Interviewer: The target is the ubiquinol-cytochrome c reductase iron-sulfur subunit: MSEHNTHSESMAGSGSEGEPTRRDFLYLTAGMAGVVGAVSVAWPFIDQMRPDASTLALASIEVDVSALQPGMSLTVKWRGKPVFIRNRTDKEVEEAKGVPMAQLKDPQARNANVPEGAETSQATDLNRSAGKGKENWIVMIGSCTHLGCVPLGQAGEYGGWFCPCHGSVYDTAGRIRKGPAPENLHIPNYAFVTDSVIKIG

The starting nanobody, numbered sequentially along its chain, is: QVQLQESGGGLVQAGGSLRLSCAASGTTFRIEVMGWYRQAPGKEREFVATINYDGTPYYADSVKGRFTISRDNAKNTVYLQMNSLKPEDTAVYYCAVFVKTDGQEIYWGQGTQVTVSS

Predicted complex (target, then binder):
Amino acid sequence: MSEHNTHSESMAGSGSEGEPTRRDFLYLTAGMAGVVGAVSVAWPFIDQMRPDASTLALASIEVDVSALQPGMSLTVKWRGKPVFIRNRTDKEVEEAKGVPMAQLKDPQARNANVPEGAETSQATDLNRSAGKGKENWIVMIGSCTHLGCVPLGQAGEYGGWFCPCHGSVYDTAGRIRKGPAPENLHIPNYAFVTDSVIKIG
Amino acid sequence: QVQLQESGGGLVQAGGSLRLSCAASGTTFRIEVMGWYRQAPGKEREFVATINYDGTPYYADSVKGRFTISRDNAKNTVYLQMNSLKPEDTAVYYCAVFVKTDGQEIYWGQGTQVTVSS
């Protein structure tokens, strides 16, 4: 149990009164099992209702990515939108680095973690990734910038993301290369709070 | 479970026309996007055209000006009018529908062969 007023009343041990019998013991143990069962079922609902997570205008989530090997992806839900988290392979990183800036339809990083208006806000692979020491990681809102369909990963001509609703094609850094989408997939505010945990928001 | 019934494929001479139809059934959810993909032998499946519920169409560059997509929302049916057909349009054409339930789901038809002879 947690550090909150967790000393819920226990009916164990000292709940006997008067003349204990086998029937009294059975009622006590059944009551204790019922309490444990009720707490076990209720805890997930209580935990998801924590005031800090549910009441903040900038609600955030923490995501454990320790199991994501290179080439694996995870999709989580944040503020009603899917968020793609991918540990990219070396090939995917090198493919993205090899794209000349002049070939990009959207030259802006679209990254909430990069200073607004800076010349370093260009859509380089580095600026699309989690940065030095974590260039394999990419975190993006999984909503096509055209009309909001969910792009398919590991798909399309550039091996990145492909939005099947209207044919938008994104490269391995989630940058728009073909089709009607006007912008690169947006990167939300996030940070690695440990080597294996990402806080989004 | 969404079911797709395609029709209208066949053999036609270059310069000719065909009209494909695809009727969707088995959902109570609004079908947000309907459309067509195609796959020629030895090639990957490619986008041809889609149309939103509001009737706004989108076309691949290779078919723009020759193909017209439309839909009938009352029948959950999408149509592809293919004019000025070229041998390069030869492919299996797949109907696709996009349904938003608790996530995005895509359903594919079985495909209909379109063959354009020179």

Designer: All structures and binding outcomes here are computed predictions, not measurements.

Interviewer: Does V33M improve predicted binding to the target?

Designer: Yes. The binder's V33, in CDR1, rests against the target's C165, and methionine keeps that contact. Its longer, flexible, nonpolar side chain may fit the cysteine more comfortably. The pose also shifts, so the binder's N52 loses its hydrogen bond to target H166 and its Y58 leaves target H146. The contacts alone therefore don't explain the gain. This mutant becomes the incumbent.

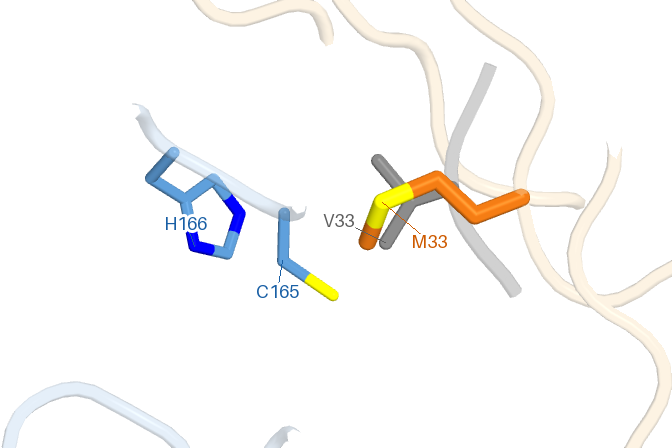
V33M near target C165 and H166, with the old side chain gray, the new one orange and target residues blue. Throughout, dashed lines are the polar contacts of just the one model drawn; the text goes by what most predictions agree on, which may be fewer bonds.

Interviewer: Is F98P+D102T deleterious to predicted binding?

Designer: Yes, severely, and no reliable complex emerges. Both positions are in CDR3, where F98 lies against the target's P164 and C165, while D102 only grazes target K77. Proline removes the aromatic ring and constrains the backbone, which makes it the likelier cause, though the two substitutions aren't separated. The incumbent stays.

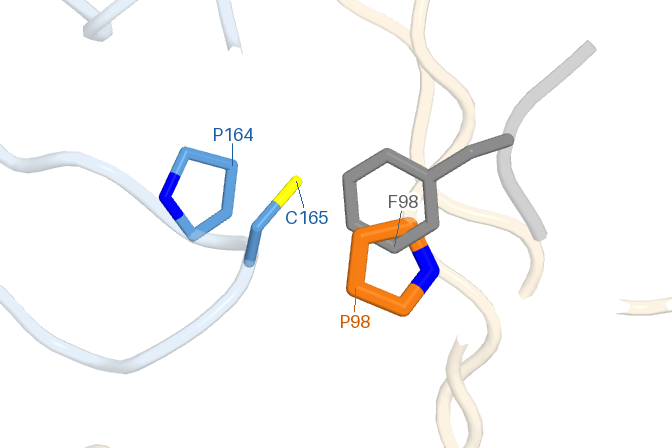
F98P beside target P164 and C165.

Interviewer: Judge the T50F mutant: does modelled binding drop?

Designer: Yes, it drops sharply. The binder's T50, in CDR2, touches the target's C165 and hydrogen-bonds to its backbone. Phenylalanine has no hydroxyl to offer and needs much more room, and the mutant finds no convincing pose. I infer that this spot suits a small polar side chain, so threonine stays.

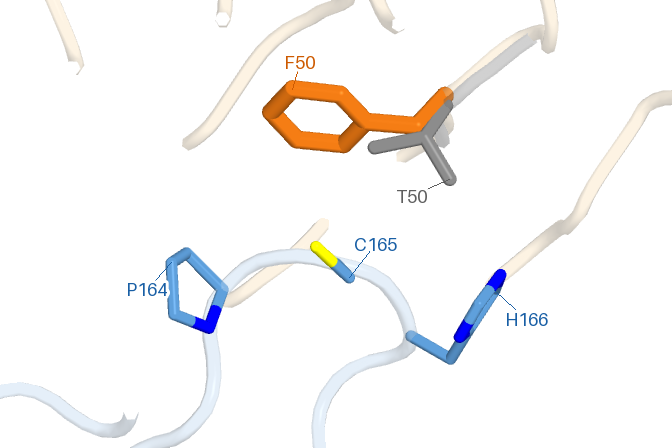
T50F laid onto the earlier pose, with target P164, C165 and H166.

Interviewer: How is P57T predicted to fare against the incumbent?

Designer: It fares better. Neither proline nor threonine makes a lasting target contact at this CDR2 position, so the contacts offer no explanation. Replacing proline frees the backbone, which might help the neighbouring binder residue Y58 settle against the target's H166. P57T is carried forward.

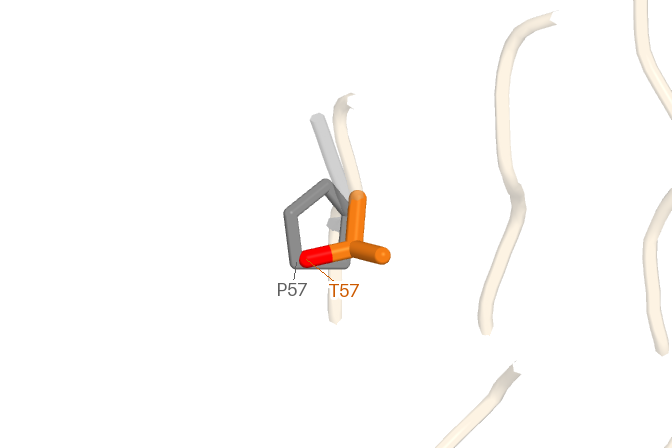
P57T, with no target residue close enough to be drawn.

Interviewer: Compared with the incumbent, does Y58S+F98L have improved binding in the model?

Designer: No, it declines steeply, leaving no dependable pose. The binder's Y58 lies against target H166, and its F98 against target P164 and C165. Serine is far smaller than tyrosine, and leucine is nonpolar but lacks a flat face. Aromatic rings pair well with histidine and proline, so either loss could matter. Neither substitution is kept.

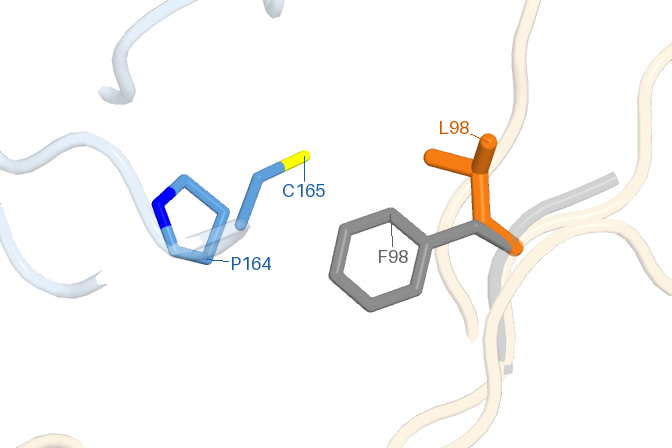
F98L laid onto the earlier pose, with target P164 and C165.

Interviewer: Does M33E+Q104T improve predicted binding?

Designer: No, it makes it far worse, and the binder has no clear placement. Glutamate puts a charge where M33 meets the target's nonpolar C165. In CDR3, Q104 touches target V150 and hydrogen-bonds to its backbone, which the shorter threonine may not reach. Either could be responsible, and the incumbent stands.

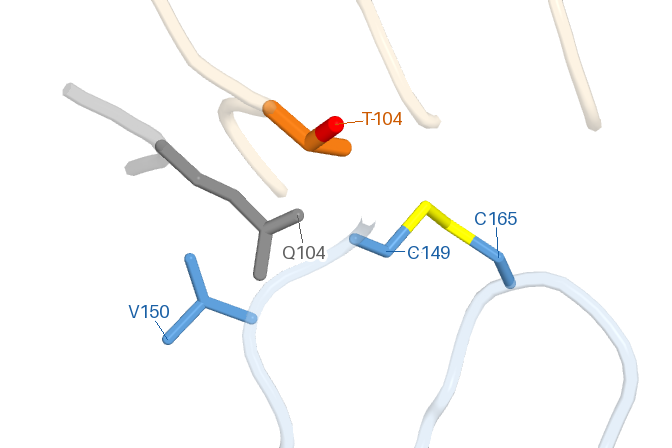
Q104T with target C149, V150 and C165.

Interviewer: Is V99I+K100F deleterious to modelled binding?

Designer: No, it is advantageous. Neither of these CDR3 positions has a steady target contact in the incumbent. I99 still has none, while F100 just brushes the target's C149. A nonpolar ring may suit that cysteine better than a charged lysine does, but so faint a contact is thin evidence, and isoleucine could be helping to shape the loop. The pair joins the incumbent.

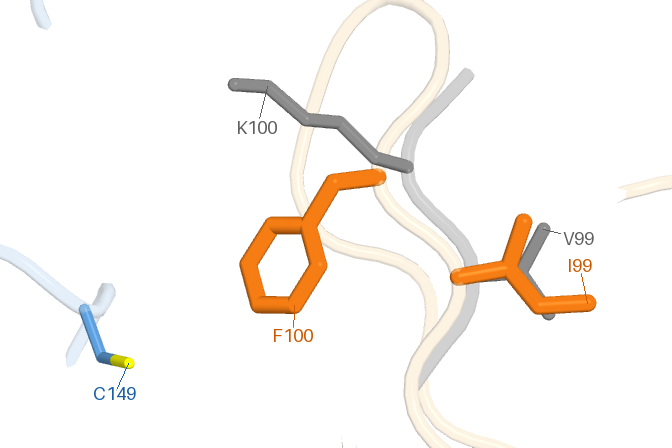
K100F and V99I, with target C149.

Interviewer: Judge F98L+Q104G: does predicted binding drop?

Designer: Yes, it drops a long way, with no trustworthy pose. The binder again gives up the ring that covers target P164 and C165. Glycine also removes the side chain that meets target V150, and it may loosen CDR3. With both anchors altered at once, I can't apportion the loss. The incumbent is unchanged.

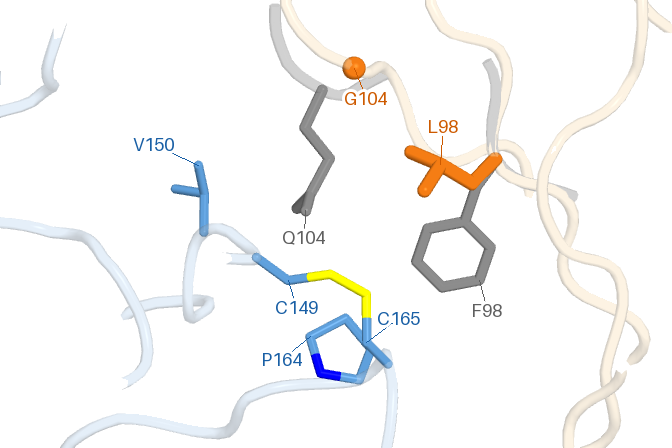
F98L and Q104G laid onto the earlier pose, with target C149, V150, P164 and C165.

Interviewer: How does M33K+T50R fare against the incumbent in the predictions?

Designer: It fares much worse, and no credible complex forms. Both binder positions face the target's C165, M33 through packing and T50 through a hydrogen bond to its backbone. The mutant brings two long, positively charged side chains to this one uncharged residue. Crowding and the cost of burying charge are both plausible causes. Both substitutions are discarded.

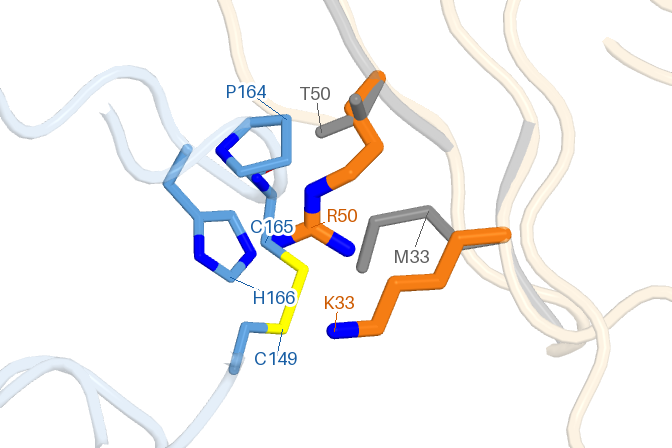
T50R and M33K laid onto the earlier pose, with target C149, P164, C165 and H166.

Interviewer: Does T50I+I106L show improved computed binding over the incumbent?

Designer: No, it declines heavily, and the pose becomes uncertain. Isoleucine branches like threonine but lacks the hydroxyl suited to bonding with the target's C165 backbone. In CDR3, I106 rests on target P164, and leucine changes its shape while staying nonpolar. Losing the hydroxyl would fit the T50F result, although I106L may contribute too. The incumbent remains.

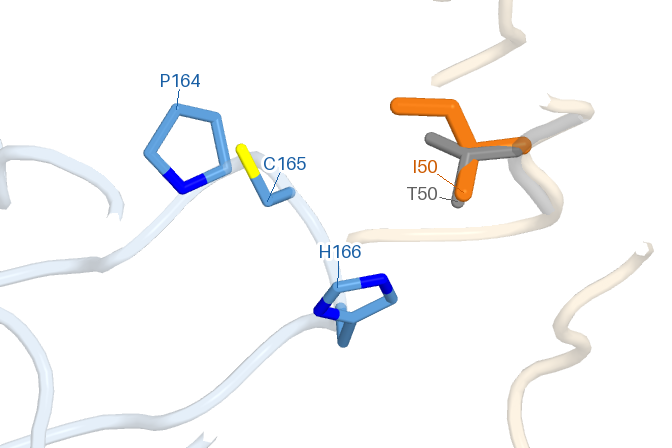
T50I laid onto the earlier pose, with target P164, C165 and H166.

Interviewer: Does F98L+Q104L improve predicted binding?

Designer: No, it makes it much worse, without a settled pose. Leucine at binder position 104 could in principle pack against the target's V150, but its side chain cannot hydrogen-bond to the backbone there as glutamine can. Every mutant containing F98L so far ranks far lower, which casts suspicion on it, yet each carries a second substitution. F98 and Q104 both stay.

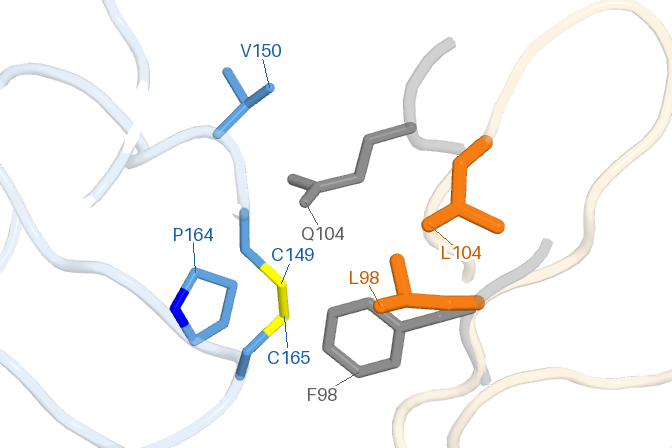
Q104L and F98L laid onto the earlier pose, with target C149, V150, P164 and C165.

Interviewer: Is T50Y+F98I deleterious to expected binding?

Designer: Yes, strongly, and the model cannot place the binder with confidence. Tyrosine has a hydroxyl, but at the end of a large ring, probably too far out to replace T50's bond to the target's C165 backbone. Isoleucine meanwhile removes the flat surface that F98 presents to target P164 and C165. Either could account for the loss, and neither is kept.

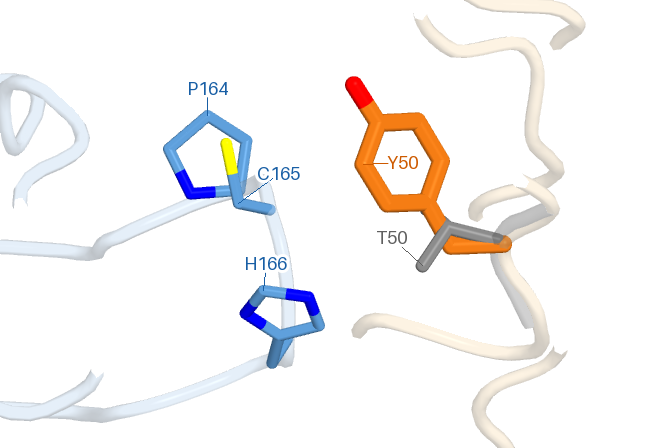
T50Y laid onto the earlier pose, with target P164, C165 and H166.

Interviewer: Judge the F100V mutant: does predicted binding drop?

Designer: Yes, it drops drastically, and no reliable pose remains. The binder's F100 only skims the target's C149, so that contact hardly explains the size of the effect. Earlier incumbents dock with lysine here, so a ring isn't essential in every setting. Perhaps valine, which is short and branches close to the backbone, disturbs the shape of CDR3. Phenylalanine stays.

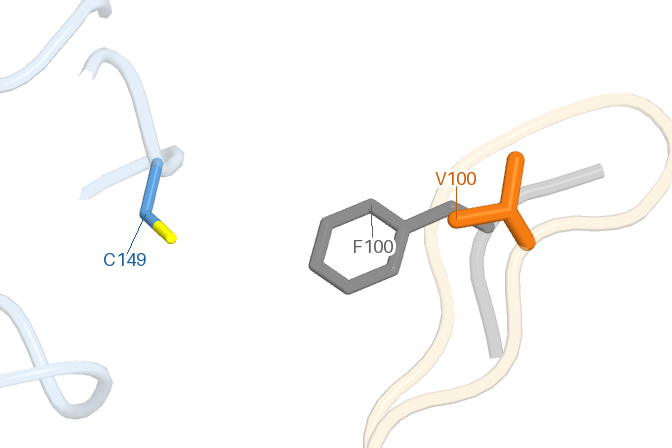
F100V laid onto the earlier pose, with target C149.

Interviewer: How is E32D+T101I predicted to fare against the incumbent?

Designer: It fares better. E32D shortens an acidic side chain in CDR1, and T101I makes a CDR3 position nonpolar. Neither position holds a steady target contact before or after, so the gain is unexplained. They might influence their binder neighbours M33 and F100, but neither can take the credit alone. This mutant is the new incumbent.

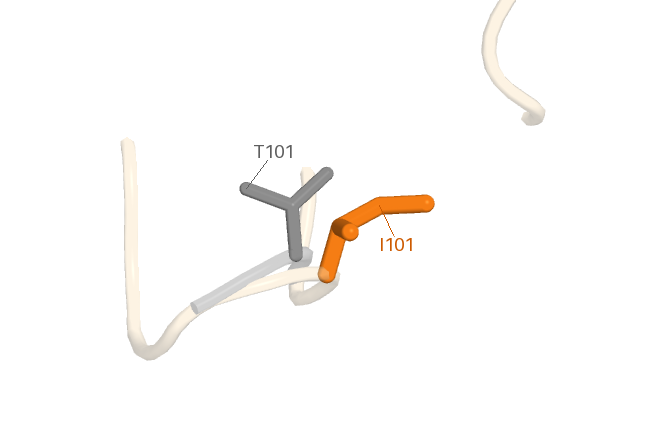
T101I, with the old binder laid onto the new pose and no target residue close enough to be drawn.

Interviewer: Compared with the incumbent, does M33F have improved binding in the model?

Designer: No, it declines greatly. Phenylalanine keeps the binder's contact with target C165 and adds one with target H166, so touching more of the target doesn't guarantee a better design. The contacts don't account for the loss, but a rigid ring may fit poorly where methionine can bend. M33 stays.

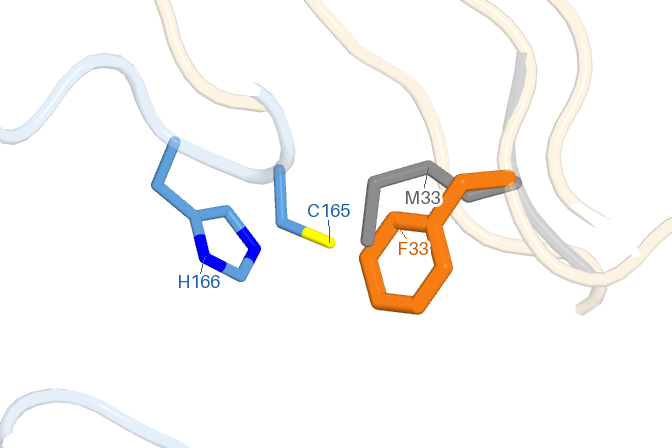
M33F with target C165 and H166, the old binder laid onto the new pose.

Interviewer: Which design comes out best overall?

Designer: The one carrying E32D+V33M+P57T+V99I+K100F+T101I. It is predicted to bind far better than the start, and its modelled interface is confident.

Its sequence is: QVQLQESGGGLVQAGGSLRLSCAASGTTFRIDMMGWYRQAPGKEREFVATINYDGTTYYADSVKGRFTISRDNAKNTVYLQMNSLKPEDTAVYYCAVFIFIDGQEIYWGQGTQVTVSS

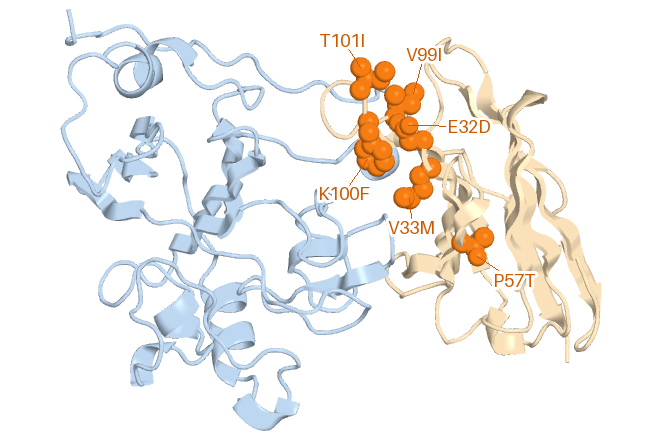
The whole final complex, with the target pale blue, the binder pale orange and side chains that differ from the start as orange spheres.

Interviewer: What does this target want from a binder?

Designer: The predictions favor a close fit around the target's P164, C165 and H166. On the binder, that means a flexible nonpolar M33 against C165, a small polar T50 bonding to the C165 backbone, and aromatic rings from F98 on P164 and C165 and from Y58 on H166. Alongside, binder Q104 bonds to the backbone of target V150, and binder I106 now rests on target L152. The case for Y58, F98, Q104 and I106 comes from their contacts and from paired substitutions only.

The framework contributes too, though its residues are never varied. The binder's Y37 meets target F162 and P164 and bonds to the P164 backbone, its F47 covers target F162, H166 and G167, and its E44 lies against target G156 and E157.

The predictions argue against phenylalanine at binder positions 33 and 50 and valine at 100. Less certainly, they disfavor charge facing target C165, losing the ring at binder position 98, and replacing the side chains that hydrogen-bond to the target's backbone. Apart from V33M, the predicted gains come from loop positions with little or no target contact, so the favored approach is to preserve the central contacts and vary the residues beside them.